Biochemist: What is the target, and where does the binder sit?

Structural biologist: It is a glutaminyl-peptide cyclotransferase from Bacteroidota, possibly a single domain of it. The site combines a largely hydrophobic patch of strands with loops bearing aromatic and small polar side chains.

Biochemist: The target sequence is: MLIYSDVVPKKYGYKVIHSYPHDREAFTQGLFYDKGSLFEGTGQESGSSLREVELETGKVLRQLNLSSSLFGEGITLYGEKIYQVTWTSKVGFVYDKSTFKLINKIYYQTQGWGLTTIKDQIVMSDGSNVIYFFEPETFTVVSRIEVYNNREKVDSLNELEYINGEIWANIWMSDRIARIDPASGKVLGYIDLKGILPESEQNHDTDVLNGIAYDQDGGRIFITGKKWPKLYEIRLIE

The starting design, a helical minibinder of 79 residues, is: MTEEKKQIRIELYDILKELYSMLYEVSAASPAFDLLFENMFDNDFDDGELLAEIAPELYEKRKIIEAQIKETQALIRSL

A model of the two together, with the target as the first chain:
Amino acid sequence: MLIYSDVVPKKYGYKVIHSYPHDREAFTQGLFYDKGSLFEGTGQESGSSLREVELETGKVLRQLNLSSSLFGEGITLYGEKIYQVTWTSKVGFVYDKSTFKLINKIYYQTQGWGLTTIKDQIVMSDGSNVIYFFEPETFTVVSRIEVYNNREKVDSLNELEYINGEIWANIWMSDRIARIDPASGKVLGYIDLKGILPESEQNHDTDVLNGIAYDQDGGRIFITGKKWPKLYEIRLIE
Amino acid sequence: MTEEKKQIRIELYDILKELYSMLYEVSAASPAFDLLFENMFDNDFDDGELLAEIAPELYEKRKIIEAQIKETQALIRSL
Repeated sequence: MLIYSDVVPKKYGYKVIHSYPHDREAFTQGLFYDKGSLFEGTGQESGSSLREVELETGKVLRQLNLSSSLFGEGITLYGEKIYQVTWTSKVGFVYDKSTFKLINKIYYQTQGWGLTTIKDQIVMSDGSNVIYFFEPETFTVVSRIEVYNNREKVDSLNELEYINGEIWANIWMSDRIARIDPASGKVLGYIDLKGILPESEQNHDTDVLNGIAYDQDGGRIFITGKKWPKLYEIRLIE
Repeated sequence: MTEEKKQIRIELYDILKELYSMLYEVSAASPAFDLLFENMFDNDFDDGELLAEIAPELYEKRKIIEAQIKETQALIRSL
């Protein structure tokens, strides 16, 4: 079996269109945009949470805290339900979007990292080069893909977002986002975000690039990172 | 970040992973778990106070693990 793709990934730069405030205490693990709001899953020192955040101001409109025994990870929207996974506990949660009330628990066999939705499937990364696809009601694995570029497997896949037919993935401790074909697992391109957060905005707590959200109606791409003071709206440059 | 710092960071995250797994398992073994679970989404609820009252041996075990988590997180921050 070949362990690499026959596609040479395209290289993309970026242009910052706007910057918005982001809570410097938020250890961002998951992000999505819906109807004028950002929804954010956080973990680590500030405690794990699910948040609704006003885009323009960074104001936290609603927050649900998880038990200190859990480390919150990725989130995604499926219909009017928010799914949230946890890092090591092999359990996740389904919330009603409008009330933040817990509806159900879901179970899986790996670590939980990133989460997104493709049509009627929940899609999860686990820090490897594998992406899992789940049936939403039973949370049963229905398929998986292995992610490779033209030279190697692409490991450490983190936060996920589905954008225009592609899976976009943060790569843990990298300044690049991988653009992945969800059918084949081939990397179609990389977005190089090196330097997007200027050194003047960084402190000793500033952590890695993580968090991608997409405003489908407006065609806007939002990027942030763990304990970053800003969230950036970007446009790609070829 | 240097390659040495990346490797140390990976090792510290492996330790943190095991500590969080232990923390959840200790919490799930508690006879109070159903109460903790039903209240884990209440912003004003302090599950430590409840556990200290009804399962003090598990409360002490959790405190030790939580202290190790905080130490490990501090080491990660110092990289």

Structural biologist: Every structure and outcome here is predicted rather than measured.

Biochemist: How does the binder fare with Y20T and L23T, both in helix 1?

Structural biologist: The modelled interface deteriorates sharply. Originally, Tyr20 rests against the target's Phe71 and Trp87, and Leu23 against its Ser69. With both shortened to threonine, no reliable pose emerges. Lost packing is a plausible cause, though neither replacement can be singled out.

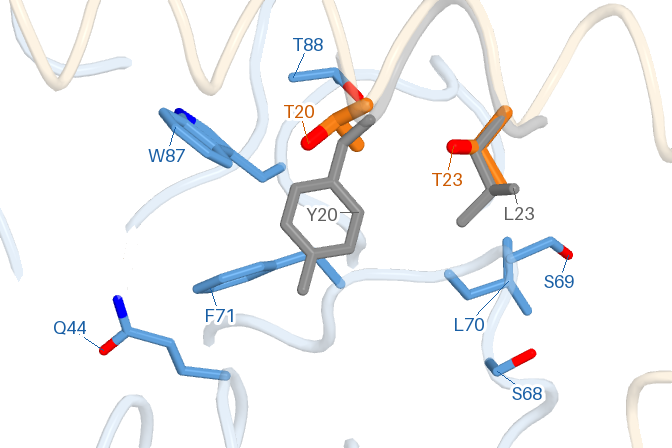
Y20T and L23T overlaid on the earlier pose near target Ser69, Phe71 and Trp87, with old side chains gray, new ones orange and target residues blue. Throughout, dashed lines are the polar contacts of just the one model drawn; some don't hold up in repeat predictions, and the text doesn't count them.

Biochemist: What about R9K, in the same helix?

Structural biologist: That design is more likely to bind, by the model, and becomes the incumbent, the best so far, on which further replacements are made. Like arginine, Lys9 touches target Met173 and forms a salt bridge with Asp207. The binder's Lys6 also reaches Met173 now, but the contacts at position 9 don't explain the gain.

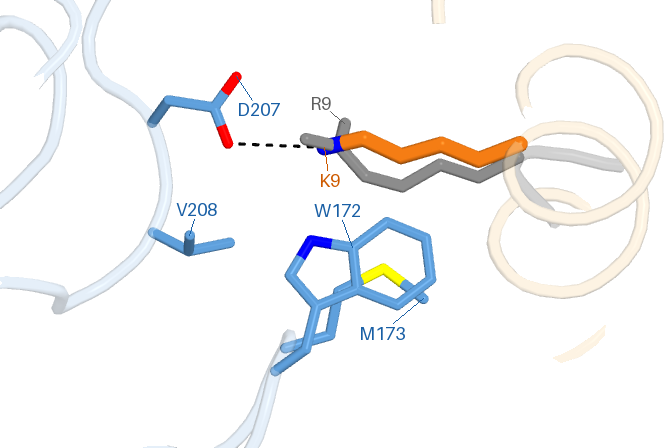
R9K beside target Met173 and Asp207.

Biochemist: And Y24D, further along helix 1?

Structural biologist: Predicted binding becomes less likely. Tyr24 lies across the target's Leu70, Ser89 and Val91. Aspartate hydrogen-bonds to Thr88 and Ser89 but leaves Leu70 and Val91, suggesting that polar bonds don't make up for the hydrophobic contact.

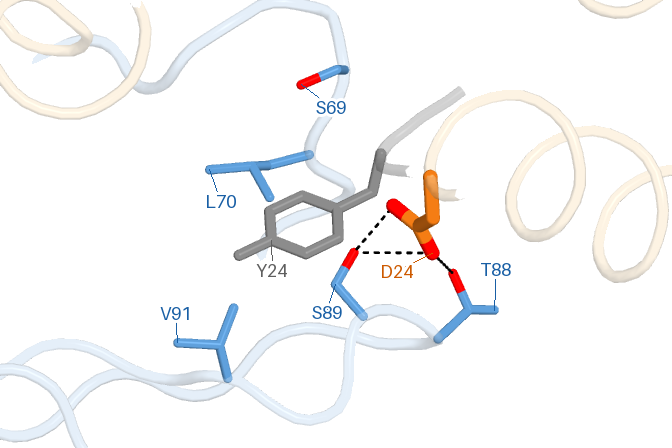
Y24D among target Leu70, Thr88, Ser89 and Val91.

Biochemist: What does K9H do?

Structural biologist: It makes the design far less likely to bind, by the model, so Lys9 stays. Histidine still meets target Met173 but loses the salt bridge to Asp207, and the binder's Ile10 slips off Met173. A long, positive side chain, whether lysine or arginine, seems better suited to reaching that aspartate.

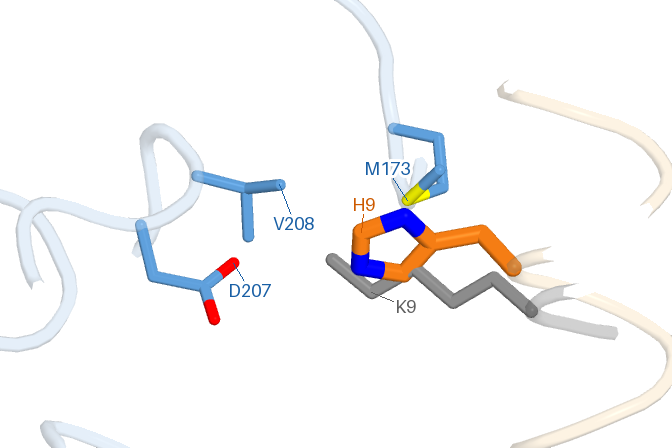
K9H near target Met173 and Asp207.

Biochemist: How about L16F, in the middle of helix 1?

Structural biologist: The modelled interface deteriorates badly. Leu16 sits against target Trp87, whereas the phenylalanine design cannot be placed with confidence. The rigid ring may fit less comfortably than leucine.

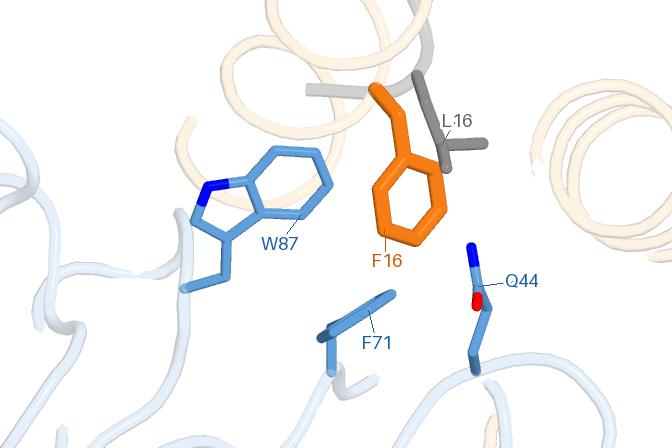
L16F overlaid on the earlier pose near target Phe71 and Trp87.

Biochemist: Suppose Y24H is paired with F37Y, in helix 2?

Structural biologist: By the model, binding is less likely. His24 keeps target Ser89 but gives up Leu70 and Val91. Phe37 touches the target's Phe93, Leu102 and Lys105, and tyrosine there trades Leu102 for Leu70. Either change could be responsible.

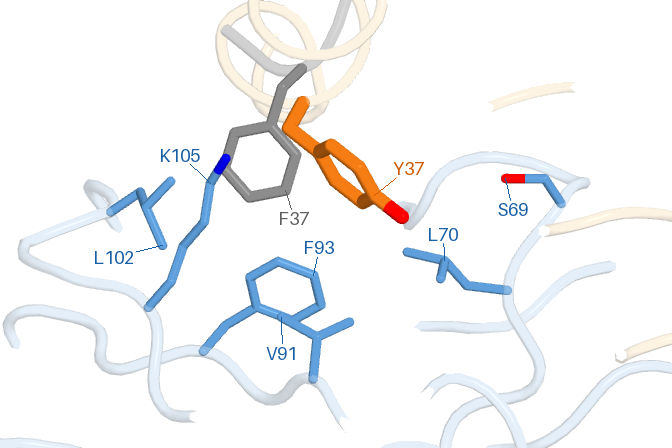
F37Y among target Leu70, Phe93, Leu102 and Lys105.

Biochemist: What of L16Y with the loop replacement D42E?

Structural biologist: The predicted interface deteriorates. Tyr16 keeps target Trp87 and adds Phe71, while Glu42 loses aspartate's glancing contact with target Asn65. Elsewhere, the binder's Phe41 leaves target Leu66, and its Arg77 comes near the like-charged target Lys227. So a ring can fit at 16, though why this pair suffers less than L16F is unclear.

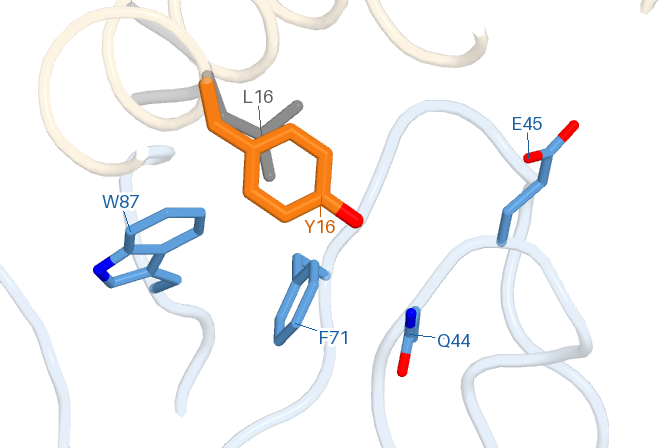
L16Y beside target Phe71 and Trp87.

Biochemist: And L16R together with E66D, in helix 4?

Structural biologist: This design is much less likely to bind, by the model. The incumbent has Leu16 on target Trp87 and Glu66 hydrogen-bonded to target Ser68; the variant has no dependable pose. Charge at a hydrophobic contact or the shorter acid's reduced reach might be to blame.

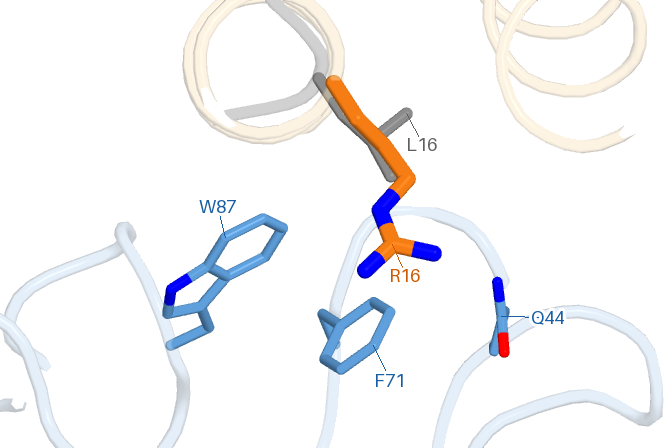
L16R near target Gln44, Phe71 and Trp87.

Biochemist: What happens with F37V?

Structural biologist: The modelled interface deteriorates. Valine retains target Lys105 but loses Phe93 and Leu102. It is hydrophobic, but apparently too short to cover this patch.

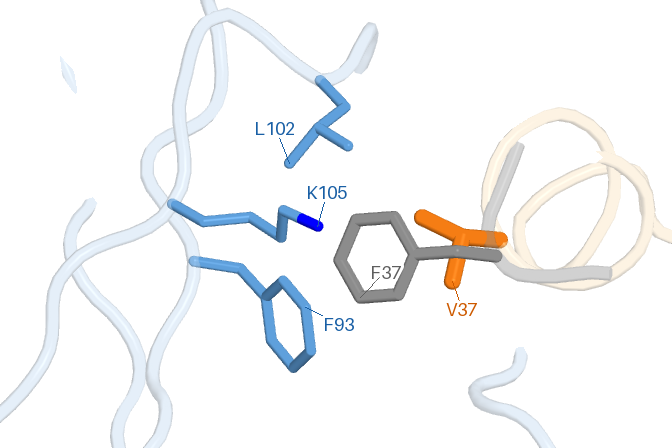
F37V with target Phe93, Leu102 and Lys105.

Biochemist: How do K6Y and Y24V do in helix 1?

Structural biologist: Computed binding becomes far less likely. Lys6 had touched target Met173, and Tyr24 the patch around target Val91; now the binder's placement is uncertain. Removing Tyr24 fits the earlier setbacks, but K6Y may contribute.

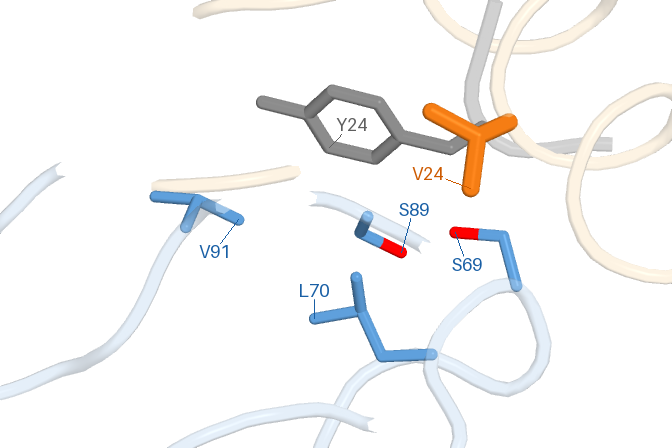
Y24V near target Leu70, Ser89 and Val91.

Biochemist: And K17I with Y24H, on that same helix?

Structural biologist: There is a large deterioration in the modelled interface. Ile17 touches target Trp87 and Thr88 as lysine does, while His24 again lacks Leu70 and Val91. A branched side chain may sit awkwardly at 17, but this pair doesn't isolate it.

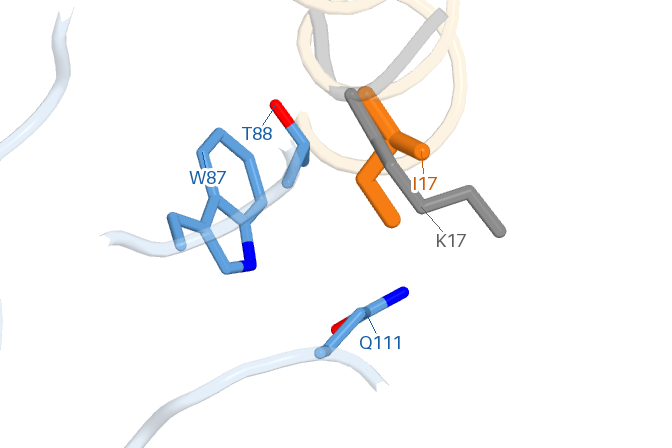
K17I beside target Trp87 and Thr88.

Biochemist: What if K17I comes with Y13L instead?

Structural biologist: The model makes that design much less likely to bind. In the incumbent, Tyr13, a helical turn from Lys17, leans on the target's Trp87 and Trp172. The variant finds no convincing pose. Leucine may cover those tryptophans poorly, though Ile17 is also suspect.

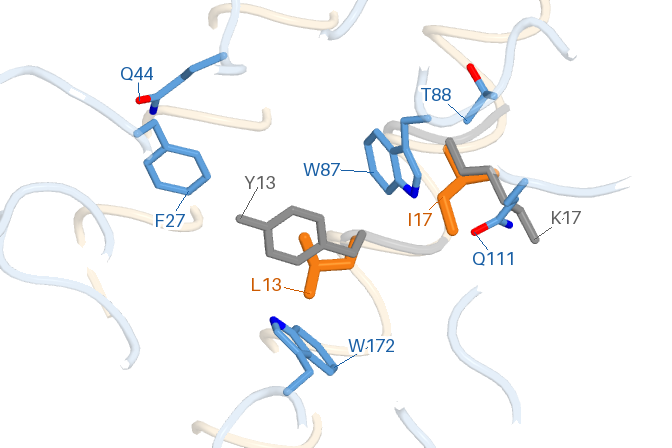
Y13L and K17I near target Trp87, Thr88 and Trp172.

Biochemist: What does Y20F change?

Structural biologist: The modelled interface holds about level, and the incumbent keeps Tyr20. Phenylalanine meets target Phe71 and Trp87 just as tyrosine does, so the hydroxyl appears dispensable.

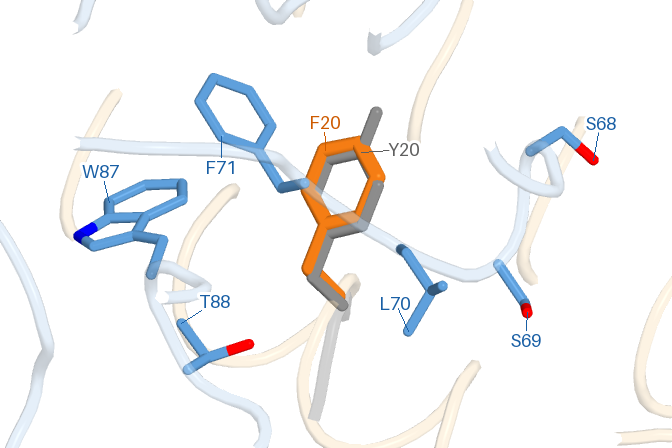
Y20F beside target Phe71 and Trp87.

Biochemist: And K17G?

Structural biologist: The modelled interface improves, making this the incumbent, with Lys9 retained. Lysine's packing against target Trp87 and Thr88 gives way to a hydrogen bond from the Gly17 backbone to Thr88, and the binder's Ser21 now touches Thr88 too. Glycine usually costs helix stability, but here removing the side chain may let the helix nestle closer to the target loop.

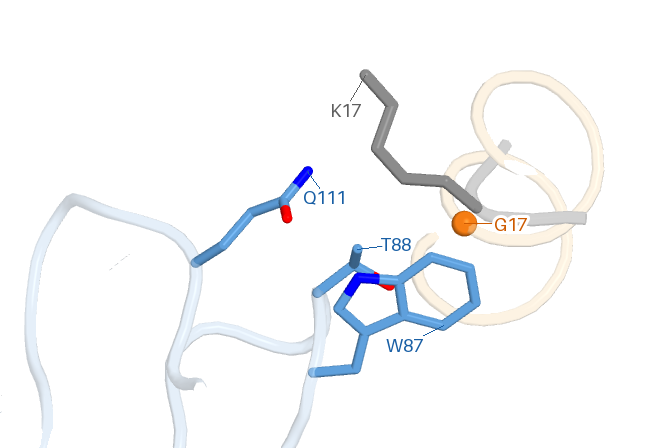
K17G near target Trp87 and Thr88.

Biochemist: On that background, what about Y20W and L23K?

Structural biologist: Binding is more likely, by the model, and both enter the incumbent. Tyr20 by now touches target Leu70, Phe71 and Trp87; the broader tryptophan adds Glu45 and Ser69. Lys23 keeps leucine's contact with target Ser69 and hydrogen-bonds to the Ser68 backbone. Helix 2 contacts shift too: Phe37 exchanges target Leu102 for Ser67 and Leu70, Glu38 picks up Leu102, and Met40 leaves Ser67. Either replacement, or both, could supply the gain.

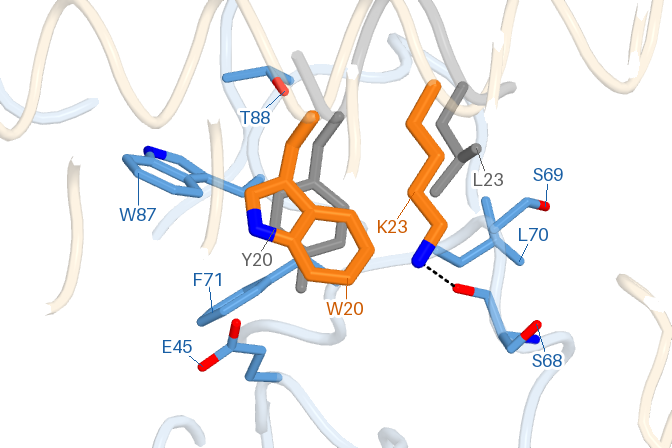
Y20W and L23K among target Glu45, Ser68, Ser69, Phe71 and Trp87.

Biochemist: How does Y24T fare?

Structural biologist: The predicted interface deteriorates markedly. Threonine hydrogen-bonds to the target's Ser89 and Ser69 backbone but abandons Leu70 and Val91. The binder's Gly17 also loses its bond to target Thr88. As with aspartate, new polar bonds seem a poor exchange for the large ring.

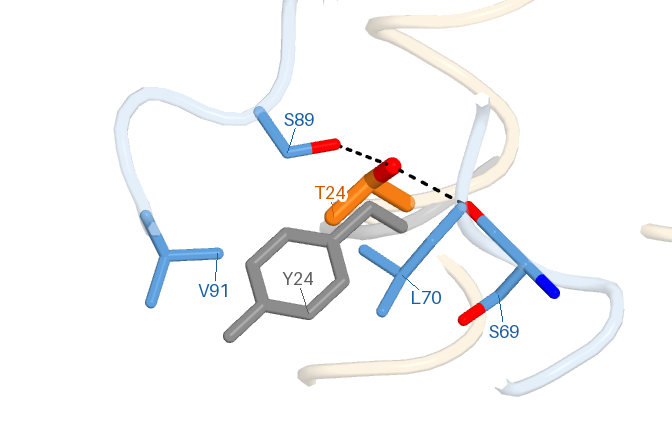
Y24T with target Ser69, Leu70, Ser89 and Val91.

Biochemist: And W20S with F33H, in helix 2?

Structural biologist: That pair leaves the design far less likely to bind, by the model. Of tryptophan's broad footprint, Ser20 keeps only target Trp87, adding a hydrogen bond to Thr88. Phe33 merely grazes target Ser67, and His33 makes no lasting contact. The lost tryptophan is the likelier cause, though it isn't tested alone.

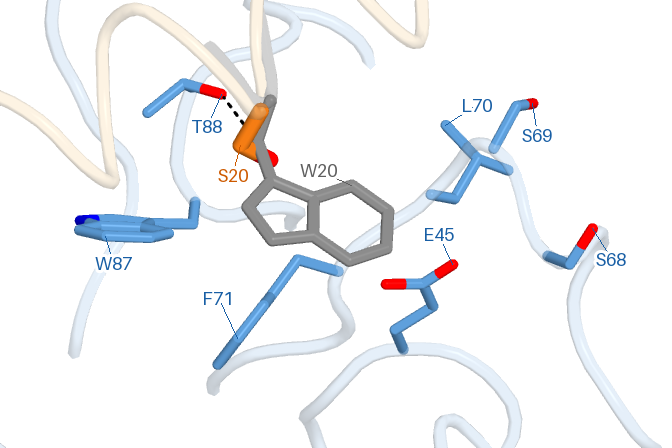
W20S near target Phe71, Trp87 and Thr88.

Biochemist: What comes of F37D?

Structural biologist: The modelled interface deteriorates. Aspartate forms a salt bridge with target Lys105 but gives up the ring's contacts with Ser67, Leu70 and Phe93. As with valine, keeping Lys105 seems insufficient without hydrophobic coverage.

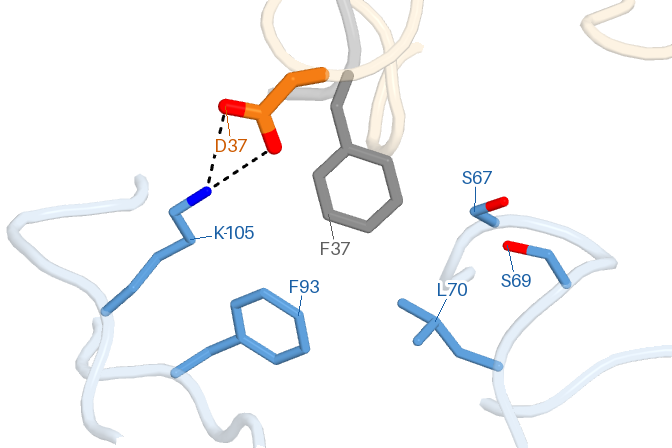
F37D among target Ser67, Leu70, Phe93 and Lys105.

Biochemist: Which design ranks best overall?

Structural biologist: The one carrying R9K, K17G, Y20W and L23K. It has a confidently predicted interface and is far more likely to bind than the start, by the model. Its sequence is: MTEEKKQIKIELYDILGELWSMKYEVSAASPAFDLLFENMFDNDFDDGELLAEIAPELYEKRKIIEAQIKETQALIRSL

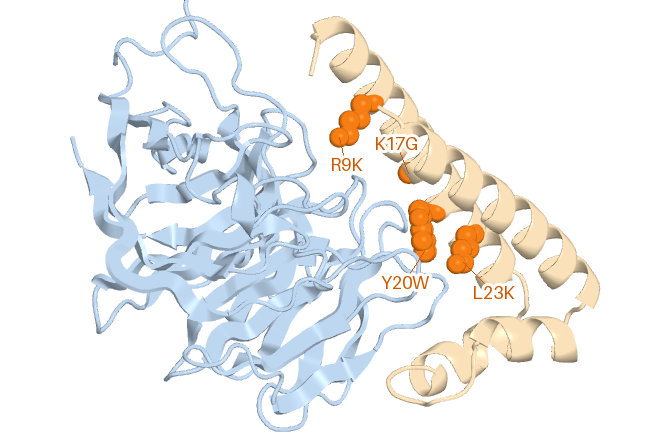
The whole final complex, with the target pale blue, the binder pale orange and side chains that differ from the start as orange spheres.

Biochemist: So what does this target want from a binder?

Structural biologist: The predictions favor broad aromatic coverage: a ring at binder position 20 against target Phe71 and Trp87, best as tryptophan paired with Lys23; Tyr24 over target Leu70 and Val91; and Phe37 against target Phe93. They also favor leucine at 16, glycine at 17 and lysine at 9, although that lysine's salt bridge is not evident in the final complex.

The binder's Ile10 and Tyr13 cover target Trp172, its Phe41 lies on the hydrophobic strands, and its Asp47 and Arg62 hydrogen-bond to target Ser68, though none of these is varied alone. The predictions argue against histidine at 9, bulkier residues at 16, and exchanging the interface rings for small or acidic side chains, even when that adds a hydrogen bond or salt bridge.